A phenylalanine on one of the target's helices offered a broad, nonpolar ring for a binder to gather around, with several strands and a loop rich in serine and glycine close by. The target was an uncharacterized protein encoded in the nifU 5' region of Azotobacter vinelandii, and the starting design was a helical minibinder of 75 residues. All structures and outcomes described here were computed rather than measured.

Target sequence: MITLTESAKSAVTRFISSTGKPIAGLRIRVEGGGCSGLKYSLKLEEAGAEDDQLVDCDGITLLIDSASAPLLDGVTMDFVESMEGSGFTFVNPNATNSCGCGKSFAC

Starting binder: PSLYEIAERLWKIFREVYRRDFERALRLVLREARRYVSDERKIERLLRSLRMLYRQQGGEIEEDMFKMYFVPIMN

Predicted structure:
């Protein structure tokens, strides 16, 4: 199950509210990456798909397609604010941190 | 204008240029953003955040990702 930090929930909620649109949920999609690991993308959706896994995070509905669901298990989504920039991060405590070309996708 | 409306304006500028010349797209976006934001520390944070986003997305940026980075940074 994916988890959102309080910082991530706040950032997502502020963005959804700013749109003024009837948002059904936030789509989180995961694709395999090379040596750097997985690529995550976010999209607001006005409607979910029939095959979506729905996850409720304190009133935020996450829409997760079947291909992405196993890759998001145990992942924490955070919104980090630092002097080097701000952004959404995805942390998987079950993933290995080594990069030896062929080991970074062991989750 | 609201932060979301500003984000839409900035995206329209950014999307036309960033695939050909990302650094030029950044300059154009920051120039437009300065019309609404006087805090240079926020402008610099936006710059660094958009570079990070571009790198993370492999050179192809989704509209909602762009806006989701902008709105929280400026708030």
């Amino acid at each position: 199950m994916i988890t959102l930090t309080e910082s991530a929930k706040s950032a997502v909620t502020r963005f959804i509210s700013s749109t003024g649109k009837p948002i059904a949920g936030l789509r989180i999609r995961v694709e395999g990456g090379g040596c750097s690991g997985l690529k995550y993308s976010l999209k607001l959706e006005e409607a979910g798909a029939e095959d979506d896994q729905l996850v409720d995070c304190d009133g935020i509905t996450l829409l997760i397609d079947s291909a992405s669901a196993p890759l998001l298990d145990g992942v924490t989504m955070d919104f980090v604010e630092s002097m080097e920039g701000s952004g959404f991060t995805f942390v998987n405590p079950n993933a290995t941190n080594s990069c030896g070309c062929g080991k970074s996708f062991a989750c | 204008p609201s932060l979301y409306e500003i984000a839409e304006r900035l995206w329209k500028i950014f999307r036309e240029v960033y695939r050909r010349d990302f650094e030029r797209a950044l300059r154009l976006v920051l120039r437009e953003a300065r019309r609404y934001v006087s805090d240079e520390r926020k402008i610099e944070r936006l710059l660094r955040s958009l570079r990070m986003l571009y790198r993370q997305q492999g050179g192809e940026i989704e509209e909602d990702m762009f806006k989701m980075y902008f709105v929280p940074i400026m708030n």

Each candidate was made from the current lead, the best design up to that point. The first put leucine in place of Met65, which lay on the binder's fourth helix against the target's strand residues Ser41 and Leu42. This variant was predicted to bind less strongly than the starting design, which stayed the lead. Leucine still touched target Leu42 but missed Ser41, and the binder's Gln57 and Asp64 lost their hydrogen bonds to the target backbone. Methionine's longer, unbranched chain probably fitted this strand better.

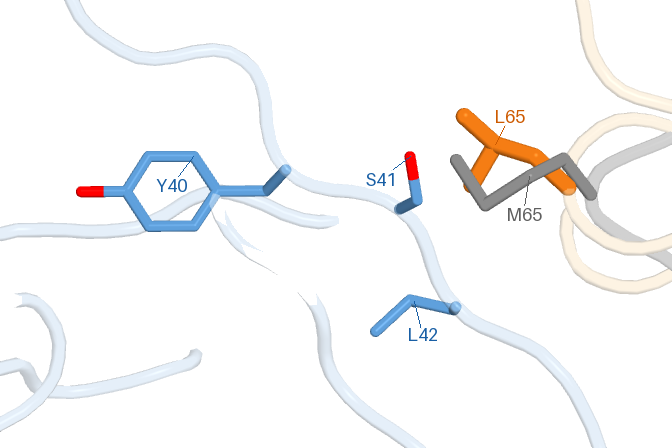
Leucine in place of binder Met65 beside target Tyr40, Ser41 and Leu42, with the old side chain gray, the new one orange and the target's residues blue. Only one of the repeated predictions is pictured each time, with dashes for its possible hydrogen bonds; the text follows the consensus of the predictions, so the two can differ.

The second candidate combined tyrosine in place of Arg48, asparagine in place of Met52 and serine in place of Tyr69. On the third helix, Arg48 had hydrogen-bonded to the backbone of target Met83 and touched Glu84, while Met52 rested on target Ser86. On the fourth, Tyr69 had covered target Gly87 and Phe88, bonding to the latter's backbone. Together the swaps appeared inconsequential for predicted binding and were not kept. Tyr48 retained only the contact with target Glu84, Asn52 bonded to that residue's backbone, and Ser69 found no lasting partner. Gains elsewhere, including a salt bridge from binder Glu8 to target Lys21, may have offset the losses.

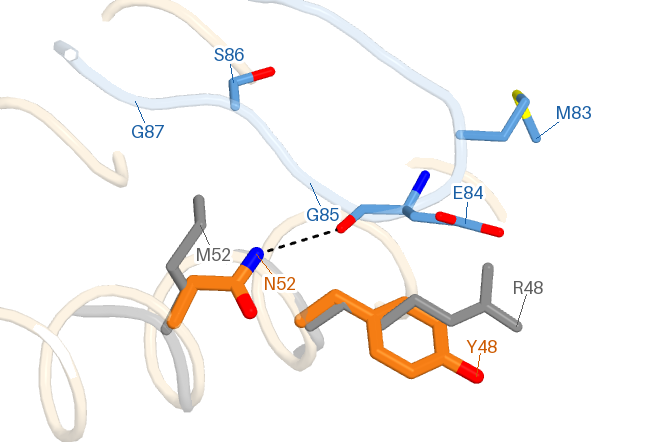
Tyrosine in place of binder Arg48 and asparagine in place of Met52, beside target Met83 through Gly87.

Next came histidine in place of Tyr4, tyrosine in place of Met52 and phenylalanine in place of Pro72. Tyr4, on the first helix, had leaned on target Phe15, Ser18 and Thr19; Met52 had met target Ser86; and Pro72, on the fourth helix, had sat against target Ala11 and Phe79. Introduced into the binder, the trio compromised the computed affinity and was dropped. His4 no longer reached target Phe15, Tyr52 added target Gly87, and Phe72 kept proline's partners. Losing the aromatic contact with Phe15 was one plausible cost, though no single swap could be blamed.

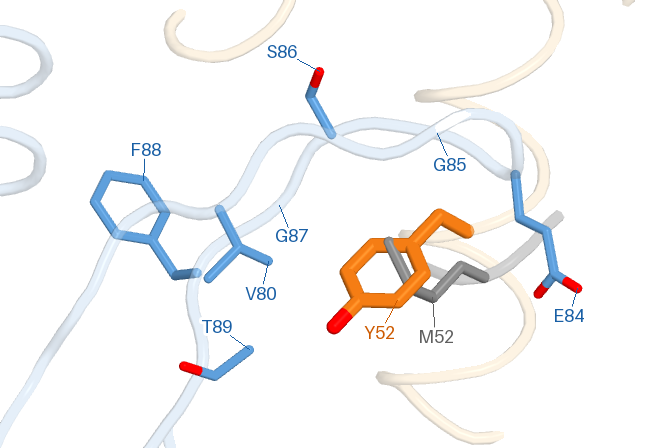
Tyrosine in place of binder Met52, with target Val80 and Glu84 through Thr89.

The fourth candidate had glutamine in place of Ser49, a third-helix residue that nestled against target Ser86 and hydrogen-bonded to its backbone. Per the model, the swap probably impaired recognition of the target severely, and the lead stood. No reliable bound arrangement emerged, so there were no new contacts to read. Serine's short side chain can bond to a backbone only at close range, which suggested there was little room for anything longer.

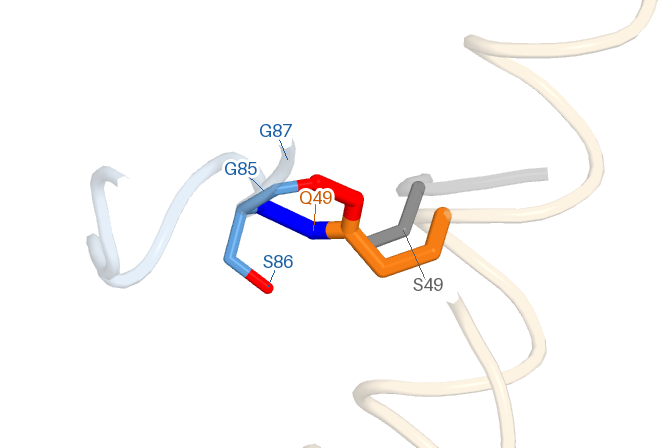
Glutamine in place of binder Ser49, near target Gly85, Ser86 and Gly87.

Another candidate paired tyrosine in place of Ser49, the partner of target Ser86, with tyrosine in place of Val71, which touched target Phe15 from the fourth helix. Once both were introduced, the modelled interaction weakened greatly, and they were discarded. Again the binder could not be placed with confidence. Tyr71's share was unknown, but two different enlargements of Ser49 had now accompanied large setbacks, consistent with crowding at that position.

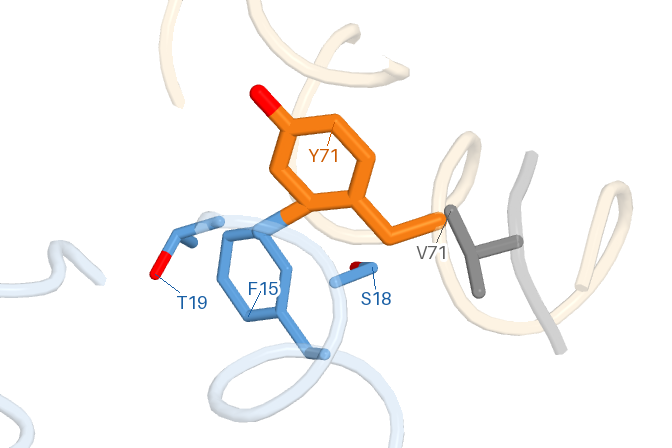
Tyrosine in place of binder Val71, with target Phe15, Ser18 and Thr19.

The sixth candidate put methionine in place of both Val71 and Pro72, the former touching target Phe15 and the latter target Ala11 and Phe79. Against the current lead, predicted binding was stronger, and both swaps were carried forward. Met71 spanned target Phe15 and Ser18, while Met72 held the same partners as proline. Binder Asp64 also picked up target Phe15, although Met68 lost target Leu26. Flexible side chains may have settled better against the target helix, or removing proline may have relaxed the binder's own helix.

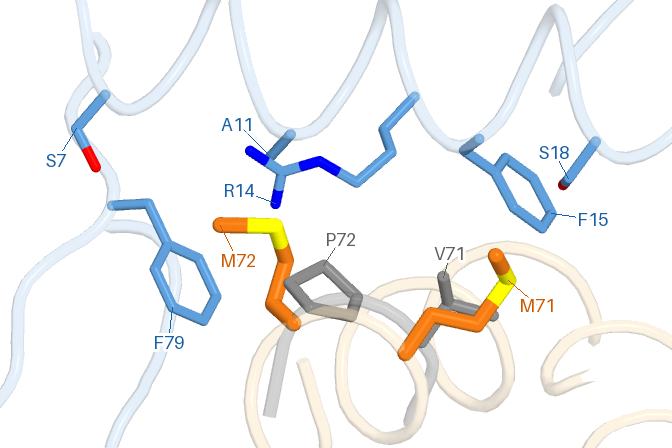
Methionine in place of binder Val71 and Pro72, among target Ala11, Arg14, Phe15, Ser18 and Phe79.

On that new lead came asparagine in place of Met72, which had been resting against target Ala11 and Phe79. The variant was predicted to bind more strongly, and it became the current lead. Asn72 preserved both contacts and added hydrogen bonds to the backbone of target Ala11 and to target Arg14, while binder Met68 gained target Val12. Because this swap came alone, the gain could be assigned to it. The small amide probably satisfied polar groups that methionine could not, without giving up the packing.

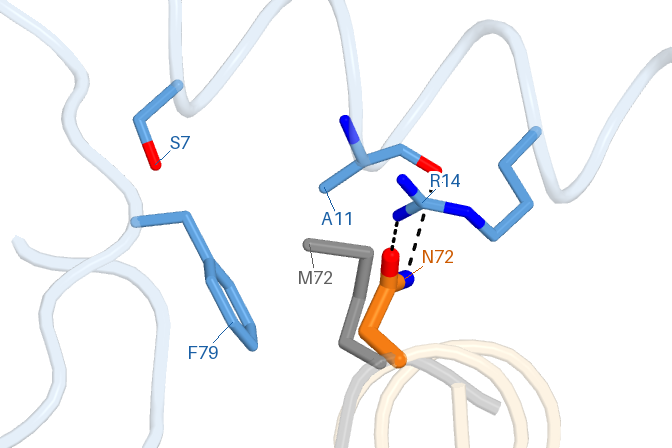
Asparagine in place of binder Met72, with target Ser7, Ala11, Arg14 and Phe79.

The eighth candidate brought serine in place of Asp39, lysine in place of Arg41 and the original valine in place of Met71. Asp39, in a loop, and Arg41, on the third helix, had no regular contact with the target, whereas Met71 lay on target Phe15. The set appeared beneficial to computed binding, and all three swaps passed into the lead. Val71 touched target Arg14 as well as Phe15, while Ser39 and Lys41 stayed unengaged. Compact valine may have suited the space beside Asn72, but indirect effects of the other two swaps could not be excluded.

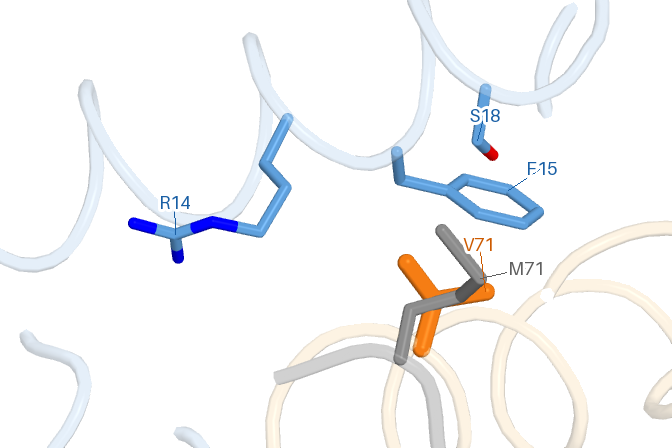
Valine in place of binder Met71, beside target Arg14, Phe15 and Ser18.

Then came serine in place of Gln57, tyrosine in place of Asp64 and arginine in place of Lys67. Gln57, on the third helix, had touched target Lys39 and bonded to the backbone of Tyr40. On the fourth helix, Asp64 had touched target Phe15 and Lys43 and bonded to the backbone of Leu44, and Lys67 had lain along target Phe15. These swaps gave a badly compromised predicted affinity and were rejected. Ser57 only grazed target Gly102 through Ser104, Tyr64 spread over target Phe15 and Leu42 through Leu44, and Arg67 remained on Phe15. Both hydrogen bonds to the strand's backbone were gone, and extra packing seemed a poor substitute.

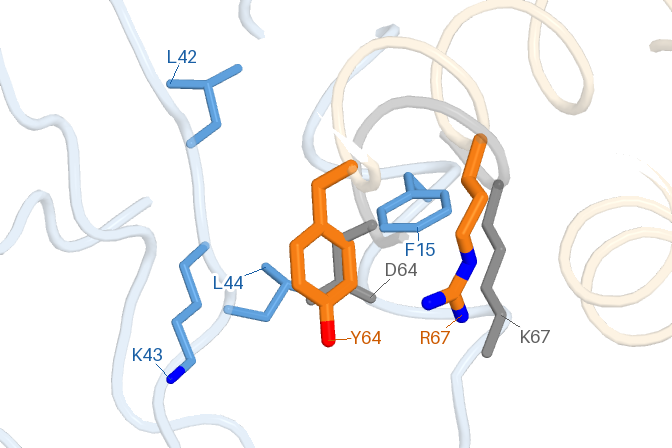
Tyrosine in place of binder Asp64 and arginine in place of Lys67, with target Phe15, Leu42, Lys43 and Leu44.

The tenth candidate carried only asparagine in place of Gln57, the partner of target Lys39 and Tyr40. According to the model, this probably left recognition intact, and the lead kept its glutamine. Asn57 reproduced both the contact with target Lys39 and the bond to the Tyr40 backbone. The amide group apparently mattered more than the exact length of the chain bearing it.

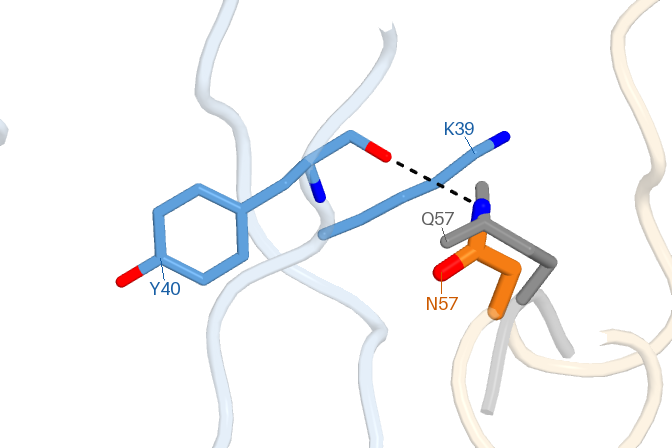
Asparagine in place of binder Gln57, next to target Lys39 and Tyr40.

Aspartate in place of Glu8 altered a first-helix residue that had no persistent target contact in the current lead. With the swap made, the modelled interaction persisted essentially unaltered, and the lead did not change. Asp8 was equally unengaged, so shortening the side chain while keeping its charge presumably disturbed little.

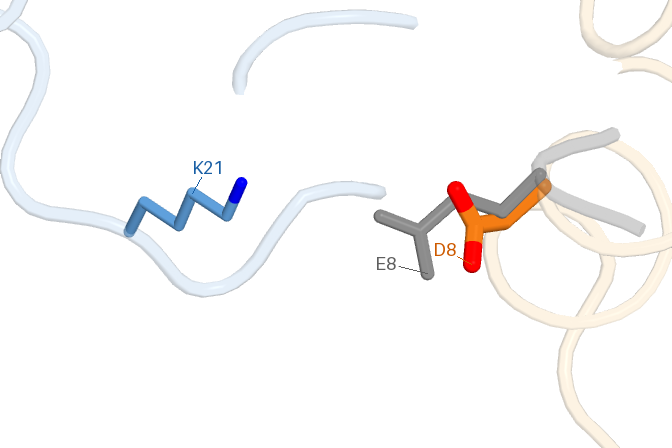
Aspartate in place of binder Glu8, with target Lys21.

The twelfth candidate had aspartate in place of Gln57 and isoleucine in place of Met68. Gln57 had engaged target Lys39 and Tyr40, and Met68 had reached from the fourth helix into a nonpolar cluster of target Val12, Phe15, Leu42 and Phe88. Compared with the current lead, expected binding was weaker, so neither swap was kept. Asp57 still touched target Lys39 but lost the Tyr40 bond, and Ile68 fell short of target Leu42. Either could have contributed, since aspartate lacks the amide's hydrogen-bond donor and isoleucine lacks methionine's reach.

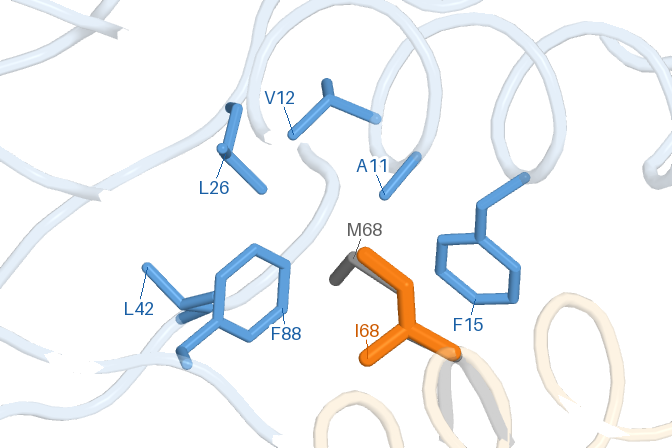
Isoleucine in place of binder Met68, among target Ala11, Val12, Phe15, Leu26, Leu42 and Phe88.

A further candidate joined lysine in place of Arg19, isoleucine in place of Val37 and phenylalanine in place of Met52. Arg19, on the first helix, and Val37, in a loop, had no stable target partners, and Met52 by now only brushed target Glu84 through Gly87. The variant was computed to bind less strongly and was set aside. Phe52 pressed on target Ser86 and Gly87, but binder Arg45 lost its hydrogen bonds to target Ser82 and Ser86, and binder Ile73 lost Ser86 too. The ring may have displaced this stretch of the target. That would fit the earlier tyrosine here, although neither ring was tested alone.

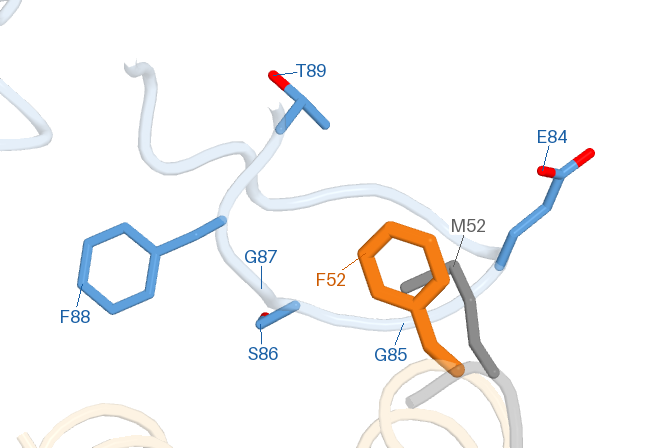
Phenylalanine in place of binder Met52, beside target Glu84 through Thr89.

Asparagine in place of Asp21 removed a charge from a binder loop position with no consistent target contact. The swap appeared inconsequential for predicted binding and was not adopted. Asn21 likewise found no partner, and probably lay too far from the target to matter.

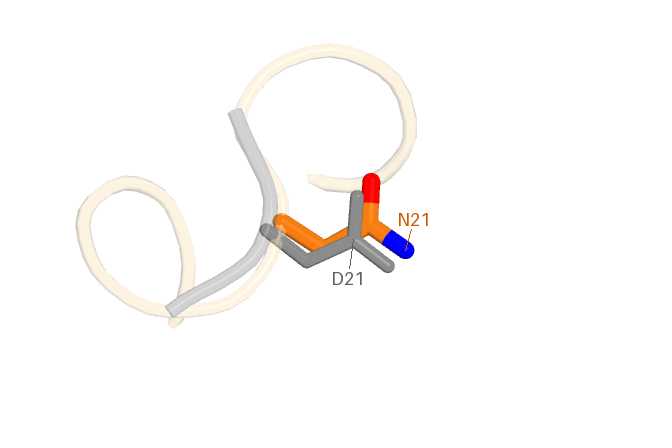
Asparagine in place of binder Asp21, with no target residue near enough to be drawn.

The best design overall was therefore the eighth candidate, predicted to bind far better than the start, with a confidently modelled interface. It carried serine in place of Asp39, lysine in place of Arg41 and asparagine in place of Pro72, position 71 having returned to valine.

Final binder: PSLYEIAERLWKIFREVYRRDFERALRLVLREARRYVSSEKKIERLLRSLRMLYRQQGGEIEEDMFKMYFVNIMN

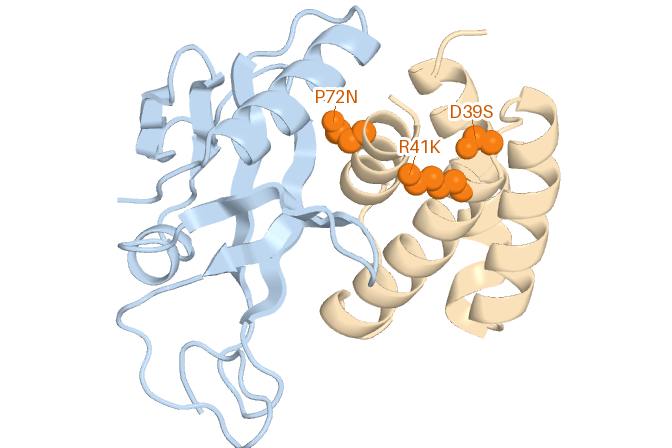
The whole final complex, with the target pale blue, the binder pale orange and the side chains that differ from the start as orange spheres.

The predictions favored a binder that surrounded target Phe15 with Tyr4, Asp64, Lys67, Met68 and Val71, and that reached target Leu42 with long, flexible methionines at positions 65 and 68. They also favored well-placed hydrogen bonds to the target backbone: from a small serine at binder position 49 to Ser86, from an amide at 57 to Tyr40, from Asp64 to Leu44, and from asparagine at 72 to Ala11. That asparagine, which also bonded to target Arg14, was the clearest single gain.

The predictions argued most strongly against enlarging binder Ser49 and against a set of swaps that gave up the backbone bonds at 57 and 64 together. They also disfavored leucine at 65 and, less certainly because other swaps came along, isoleucine at 68 and aromatic rings at 52. Extra bulk was not reliably rewarded, and the modelled site preferred side chains that kept the nonpolar packing while leaving its backbone hydrogen bonds intact.